Reading an antibody interface on a phage head-to-tail stopper

This site on the Caudoviricetes head-to-tail stopper poses a problem of mixed chemistry. Aromatic and methionine side chains lie among a glutamate, several arginines and accessible backbone groups, so a binder must cover greasy surface without stranding polar atoms. The binder here was an antibody Fv.

Target sequence: MKQPTMYQHVKLDPAAAAEVGKANLAAEVWTVEFIRPTKQDVVLVNTADAREGKGHMRRLERVPFSALIPAE

Starting Fv: VH: EVQLVESGGGLIQPGGSLRLSCAASGLDLRIYYISWVRQAPGKGLEWVSVLKLAGRTLYAGSVKGRFTISRDNSKNTLYLQMNSLRAEDTAVYYCARDAQTENGAVWGQGTTVTVSS VL: DIQMTQSPSSLSASVGDRVTITCRASQSDDYTFNWYQQKPGKAPKLLIYADITLQSGVPSRFSGSGSGTDFTLTISSLQPEDFATYYCQQIDPRQAGTFGPGTKVDIK

Backbone model:
């Protein structure tokens, strides 16, 4: 993904997720919560966890732009 | 157009309580992170609190336990409930949307809180 | 707790001068920096966000640079309307933001 935006809904590219042993996360939808353009990475929070409003929210930190695809 | 308008400031005695409002138009407070930032007379900017996705909140140490940030979705309005007010809470209070959005940062004009005997 | 300093605390400069303002934070990991301009009686105006990104509508004479704990706002050719106080802000990925103490720029 060239330039993600704040609050955008994204998925992990399936190959990128599999490469780091996170293939189970490839179907999940994530929300962009923080962007570092100079590092070209983001922080993601799990969109379903965020909608529930409680408990621990799954977070992925330092996710490169290249691992992101738009959610449908 | 996106606008944030603060209200509810005034003069209050130490130990008192006050609720500030931030009315939003042109944006949906459910999906944007909105902060309170304050500025004491003649002083710099101080971050106070943020309301995040899913109702998650974060506070500056100086206000934690005394201030509560919340939102009323039906009115598209953010609130800051301020309890146990102290003289050092005297400031202009701004609400602000963060900078990393499509339309950039949005700041209100501010509302003034004075805590004095 | 993040400690922020700005240097200088104030300066006077002439129209056309190159002005630099430095912000230093006590921690650097995972954070980004914003720069704000504030004129008396007005709300702050965002100039630079995410370290180096110029906010829409901000003149190109403003630029951000730096890395780690040290970040710099540069005004390449100072204009009369740039008389203001400038604040840096460090943004935590969890959205806590710490402001620097500010730098007052007076036009000579």
């Amino acid at each position: 993904m060239k330039q993600p935006t704040m609050y955008q809904h994204v998925k992990l590219d399936p190959a990128a997720a599999a490469e780091v042993g996170k293939a189970n996360l490839a179907a999940e939808v994530w929300t962009v919560e923080f962007i570092r353009p100079t590092k070209q990475d983001v922080v993601l929070v799990n969109t379903a966890d965020a909608r529930e409003g409680k408990g621990h929210m799954r977070r992925l930190e330092r996710v490169p732009f290249s691992a992101l695809i738009p959610a449908e | 157009e996106v606008q944030l308008v603060e209200s509810g400031g005034g003069l209050i005695q130490p130990g008192g309580s006050l609720r500030l409002s931030c009315a939003a138009s042109g944006l949906d407070l459910r999906i944007y992170y909105i902060s309170w930032v304050r500025q004491a007379p003649g002083k710099g900017l101080e971050w106070v609190s943020v309301l995040k996705l899913a109702g998650r909140t974060l506070y500056a140490g100086s206000v934690k336990g005394r201030f509560t940030i919340s939102r009323d979705n039906s009115k598209n309005t953010l609130y800051l409930q301020m309890n146990s007010l102290r003289a050092e809470d005297t400031a202009v209070y701004y609400c602000a949307r963060d900078a990393q959005t499509e339309n950039g940062a949005v700041w209100g004009q501010g509302t003034t809180v004075t805590v004095s005997s | 707790d993040i400690q922020m300093t700005q240097s200088p605390s104030s300066l006077s400069a002439s129209v056309g001068d190159r002005v630099t303002i430095t912000c230093r934070a006590s921690q650097s990991d995972d954070y980004t920096f914003n720069w704000y301009q504030q004129k008396p009686g007005k709300a702050p105006k965002l100039l630079i966000y995410a370290d180096i990104t110029l906010q829409s509508g901000v003149p190109s004479r403003f630029s951000g640079s730096g890395s780690g704990t040290d970040f710099t706002l540069t005004i390449s050719s100072l204009q009369p309307e740039d008389f203001a106080t400038y604040y840096c802000q460090q943004i935590d990925p969890r959205q806590a933001g710490t402001f620097g103490p500010g730098t007052k720029v007076d036009i000579k």

Every structure and outcome below was computed, and none was measured. H: and L: mark the binder's heavy and light chains, and unprefixed residues belong to the target. Numbering runs sequentially along each chain, following no antibody scheme. Each candidate was compared with the parent, meaning the best design up to that point.

1. The H:Y33→W + L:T53→S change decreased predicted affinity. In CDR-H1, H:Y33 had rested against target Y7 and E33, with a backbone hydrogen bond to Y7 and another hydrogen bond to E33, while L:T53 in CDR-L2 had no stable contact. The candidate could not be placed reliably. An indole may have been too bulky here, but neither swap was tested alone.

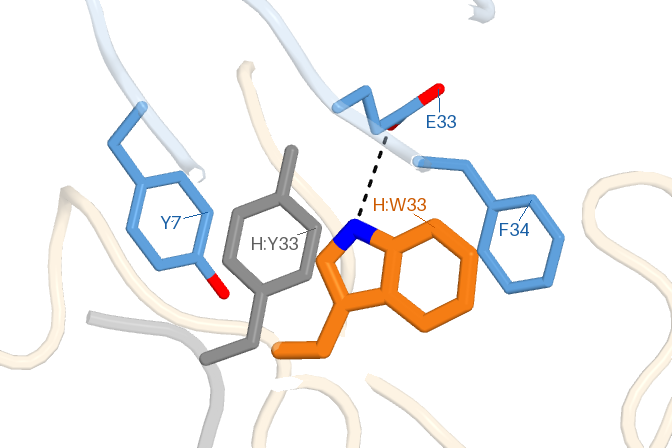
H:Y33→W is shown with target Y7, E33 and F34, with the old side chain gray, the new one orange and target residues blue. The close-ups each come from a single predicted structure, whose polar contacts are dashed; only those that persist from model to model count as bonds in the text.

2. For H:R56→Q + H:Q100→I, the predicted binding outlook was negative. H:R56 in CDR-H2 had paired with E33 and leaned on M57, though close to the like charge of R59. H:Q100 in CDR-H3 had touched M6 and hydrogen-bonded to the I35 backbone. No dependable pose emerged, perhaps because glutamine cannot form that salt bridge and isoleucine has no polar side-chain atoms.

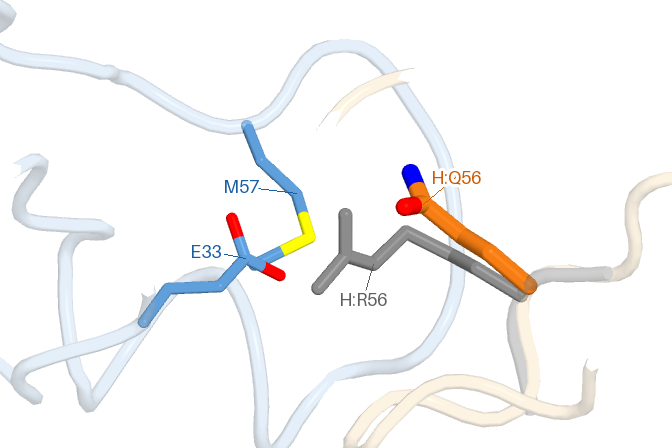
H:R56→Q is overlaid on the parent's pose beside target E33 and M57.

3. The model said H:I31→L + H:L53→P + L:A50→T weakened the interface. The original residues had grazed Y7, rested on T31 and sat against P37, respectively. Proline could have distorted CDR-H2, but with the swaps bundled and the resulting pose uncertain, the cause stayed open.

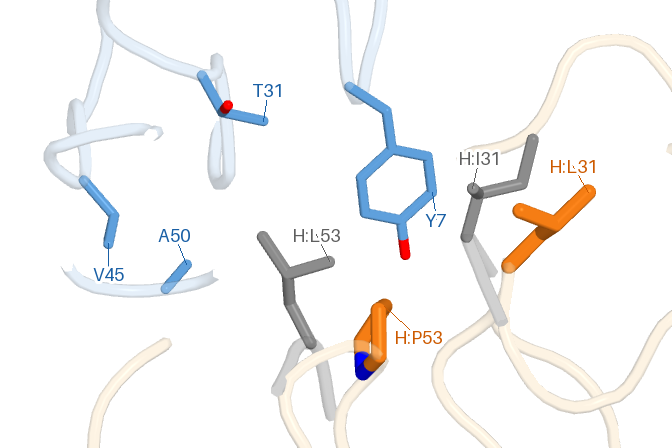
H:L53→P and H:I31→L appear with target Y7, T31, V45 and A50.

4. The L:D51→N variant was expected to bind less tightly than the parent. This CDR-L2 aspartate had hydrogen-bonded to T38 in a target loop, and the amide version gave no convincing pose. Since asparagine is almost the same size, the carboxylate itself probably mattered.

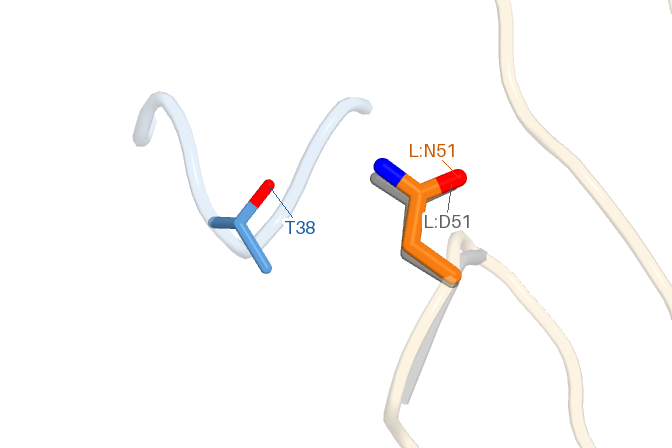
L:D51→N is overlaid on the parent's pose beside target T38.

5. L:Q95→M, in CDR-L3, had a roughly neutral influence on predicted binding. A hydrogen bond to the E33 backbone gave way to nonpolar contact with M6 and F34, apparently an even trade. The starting design remained the parent.

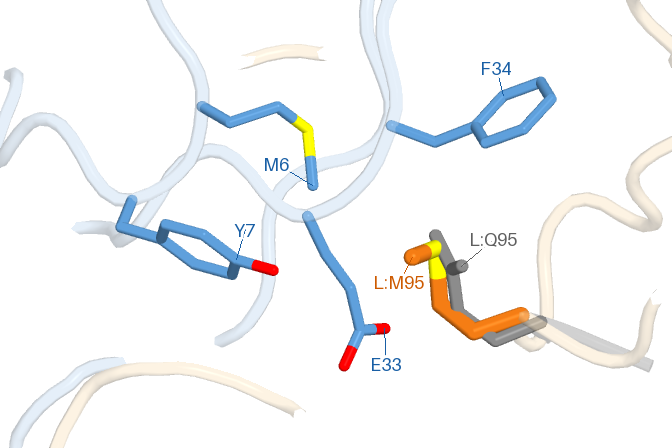
L:Q95→M is shown with target M6, Y7, E33 and F34.

6. L:Y31→S was worth a look, because it improved predicted binding. The CDR-L1 tyrosine had no lasting contact, and serine only brushed F34. Elsewhere H:Q100 settled against F34 and L:D30 against R36, while H:T101 left Y7. Removing the ring may have helped other residues seat themselves. This candidate became the parent.

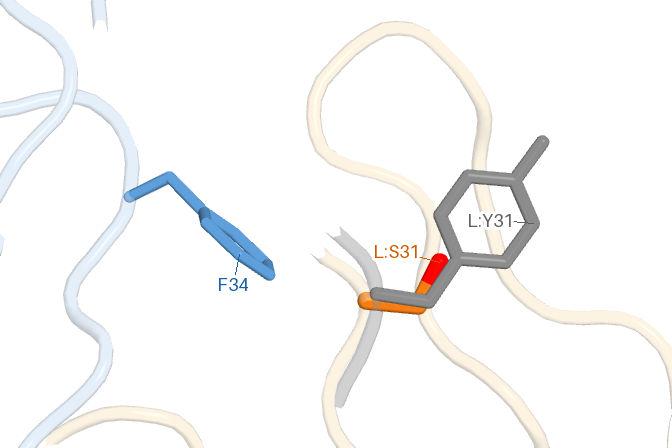
L:Y31→S is shown beside target F34.

7. The H:Y32→H + H:A54→S change lowered computed affinity and was dropped. H:Y32 had lain against Y7, and H:A54 against A50 in a target helix. Both swaps added polarity at packing positions, which may have been costly, but there was no trustworthy pose to check.

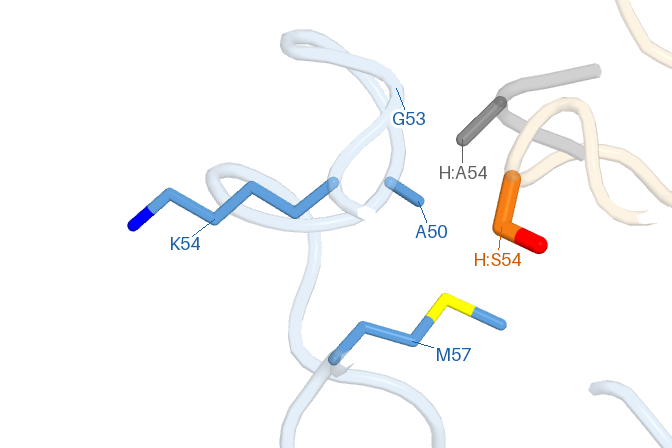
H:A54→S appears with target A50, G53, K54 and M57.

8. For H:Y33→H + H:L53→F + H:A54→S, the predicted outlook was strongly positive. Leucine had contacted A50 in this parent, whereas H:F53 spread across Y7, T31, E33 and V45. H:H33 kept the Y7 interactions and bonded to the E33 backbone, and H:S54 met M57. The salt bridge to E33 passed from H:R56 to H:K52. A broader ring at H:53 and a smaller one at H:33 plausibly fitted the target's strands better, though no swap was isolated. All three were carried forward.

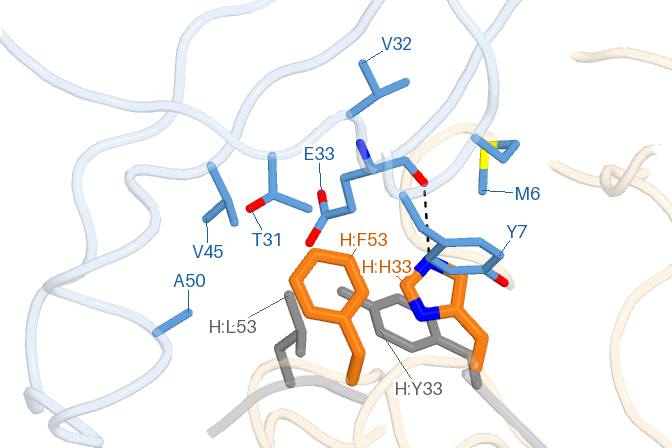
H:L53→F and H:Y33→H are shown with target M6, Y7, T31, V32, E33, V45 and A50.

9. According to the model, H:T101→D + L:D51→E + L:Q95→Y strengthened the interface. H:T101, by then back on Y7, gave way to an aspartate that lay against M6 and bonded to its backbone. L:E51 retained the T38 hydrogen bond, and L:A50 added a backbone bond there as L:I52 lost contact. L:Y95 covered M6 and F34, where glutamine had lately only skimmed E33 and F34. Either the new bonds or the aromatic packing could explain the gain, and the set became the parent.

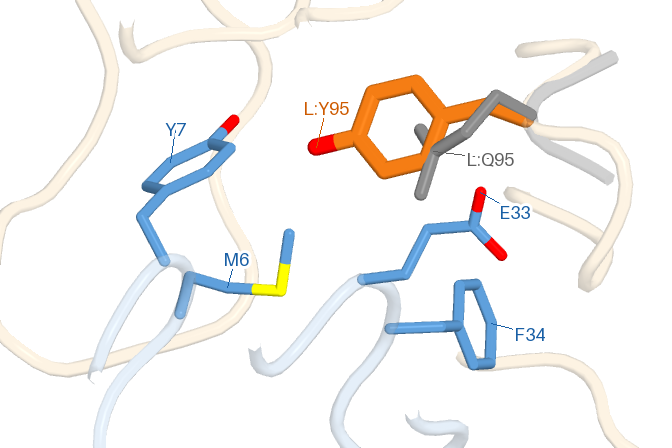
L:Q95→Y appears with target M6, Y7, E33 and F34.

10. The L:R94→N variant was expected to bind about as well as the parent. This CDR-L3 arginine no longer had a steady partner, and asparagine merely grazed R59. New packing of H:D101 on T5 and L:D30 on R36 brought no clear benefit, so the swap was not kept.

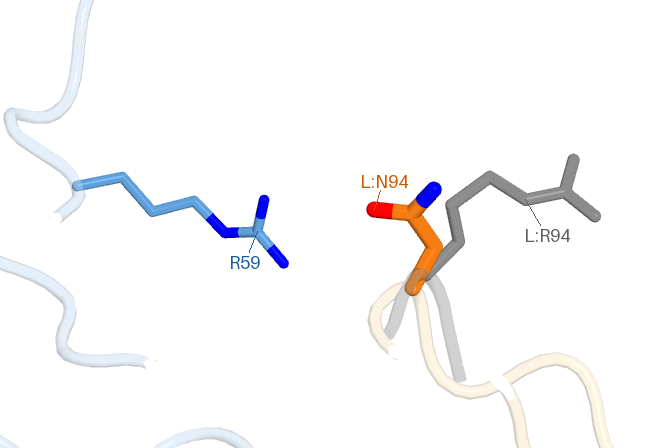
L:R94→N is shown near target R59.

11. H:A105→G + L:R94→N disfavored binding in the model. Neither residue at H:105 in CDR-H3 held a target contact, and L:N94 again just reached R59. H:D101 lost its bond to the M6 backbone, although H:D98 gained one to Y7. Because L:R94→N alone had been neutral, glycine was the likely cause, perhaps by loosening the loop.

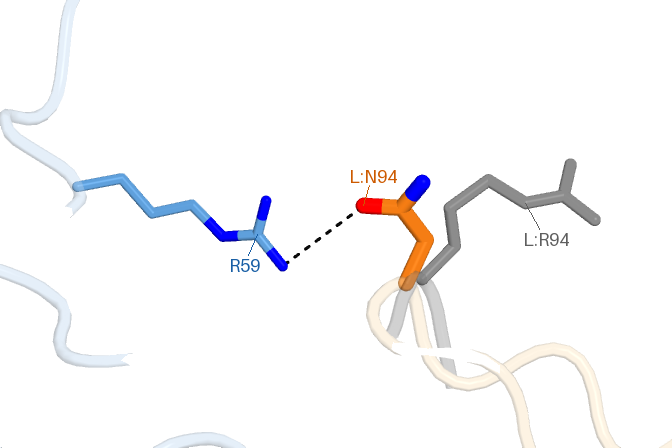
L:R94→N is drawn in this candidate with target R59.

12. H:F53→L + H:S54→D + L:E51→H was worth a look, because it sharply impaired predicted binding. Leucine kept Y7, E33 and V45 but lost T31. H:D54 paired with R59 at the price of sitting near the like-charged E33, and L:H51 let go of T38. The bonds from H:R56 and H:Q100 to the G55 and I35 backbones also disappeared, and new contacts between H:R30 and R51 evidently did not compensate. Any of the swaps could have contributed.

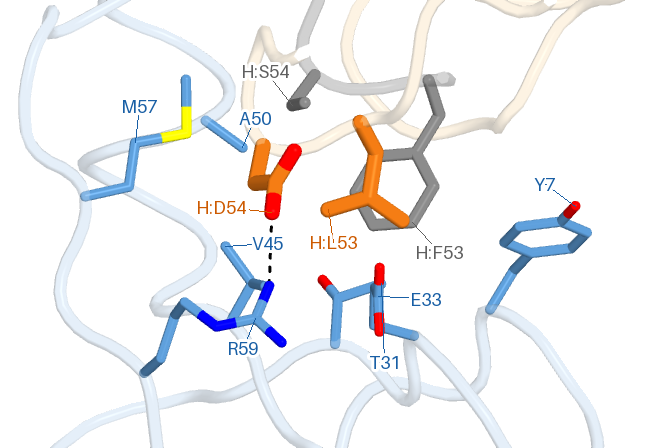
H:F53→L and H:S54→D appear with target Y7, T31, E33, V45, A50, M57 and R59.

13. The model said L:E51→L greatly weakened the interface. Leucine rested on P37 but could not replace the hydrogen bond to T38. Across the interface, the H:K52 salt bridge to E33 and the H:R56 bond to G55 were lost too. That suggested the acid at L:51 helped position the whole Fv, and the parent kept it.

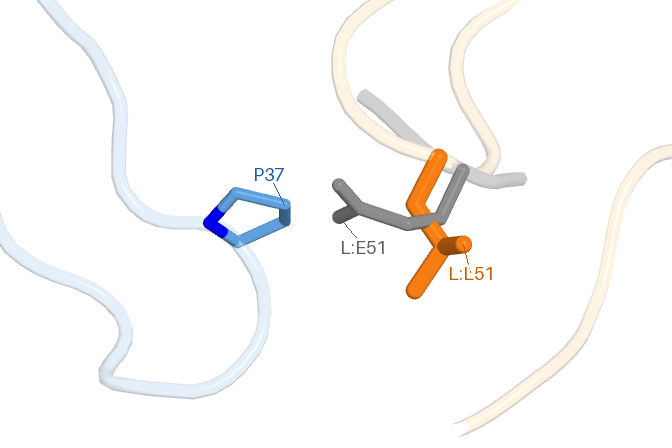
L:E51→L is shown by target P37, with the parent overlaid on the new pose.

14. The H:D98→F + L:T53→S variant was expected to bind more tightly than the parent. Neither position, in CDR-H3 or CDR-L2, made steady target contact before or after. H:D101 gained packing on T5 while L:I91 lost it on F34, so the contacts did not explain the improvement. Both swaps were carried forward.

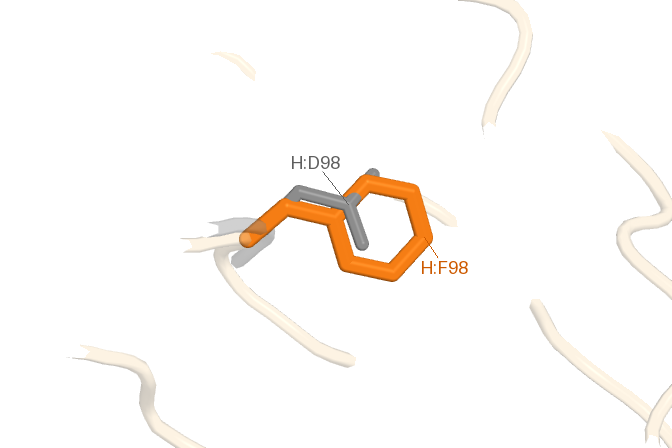
H:D98→F is shown with no target residue near enough to draw.

15. H:Y32→D + H:S54→D strongly disfavored predicted binding. H:D32 still touched Y7, but offered a charge in place of an aromatic face. H:D54 kept A50 and M57 and bridged to R59, yet again sat close to E33. Meanwhile H:R56 left M57 and came near R59, and L:D29 lost its backbone bond to R36. Charge repulsion and the cost of stripping water from the acids were plausible causes, though the swaps were not separated.

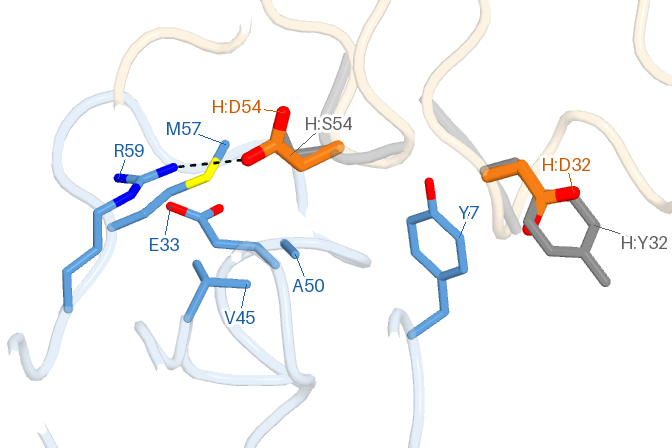
H:S54→D and H:Y32→D appear with target Y7, E33, V45, A50, M57 and R59.

The best design overall was candidate 14, predicted to bind far better than the start and with a confidently modelled interface. It carried H:Y33→H + H:L53→F + H:A54→S + H:D98→F + H:T101→D and L:Y31→S + L:D51→E + L:T53→S + L:Q95→Y.

Final Fv: VH: EVQLVESGGGLIQPGGSLRLSCAASGLDLRIYHISWVRQAPGKGLEWVSVLKFSGRTLYAGSVKGRFTISRDNSKNTLYLQMNSLRAEDTAVYYCARFAQDENGAVWGQGTTVTVSS VL: DIQMTQSPSSLSASVGDRVTITCRASQSDDSTFNWYQQKPGKAPKLLIYAEISLQSGVPSRFSGSGSGTDFTLTISSLQPEDFATYYCQQIDPRYAGTFGPGTKVDIK

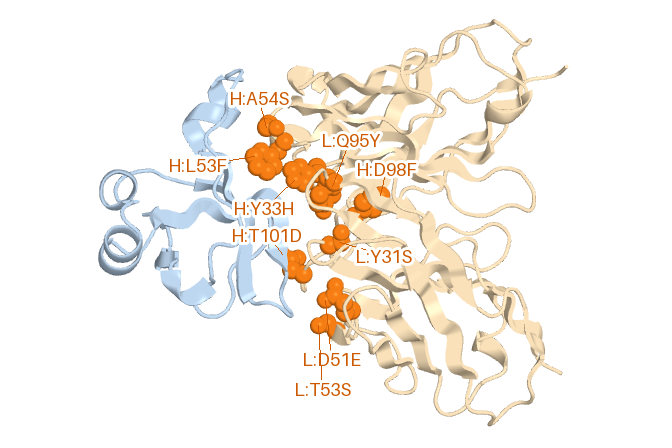
The final complex shows the target in pale blue and the binder in pale orange, with side chains that differ from the start as orange spheres.

For this target, the predictions favored aromatic cover on two patches: H:Y32, H:H33 and H:F53 around Y7 and the nearby strands, and L:Y95 over M6 and F34. They also favored polar groups that reached target backbone, with H:Q100 at I35, H:D101 at M6 and H:R56 at G55. Charges were matched by H:K52 facing E33 and L:D30 facing R36 and R62, while small, neutral H:S54 sat against A50 and M57.

Single swaps gave the firmest lessons: keep an acid at L:51 to hydrogen-bond with T38, and prefer serine to tyrosine at L:31. The predictions argued against neutral replacements at L:51 and probably glycine at H:105. On the weaker evidence of combined swaps, they also discouraged aspartate at H:54 beside E33, replacing the tyrosine at H:32, tryptophan at H:33 and proline at H:53.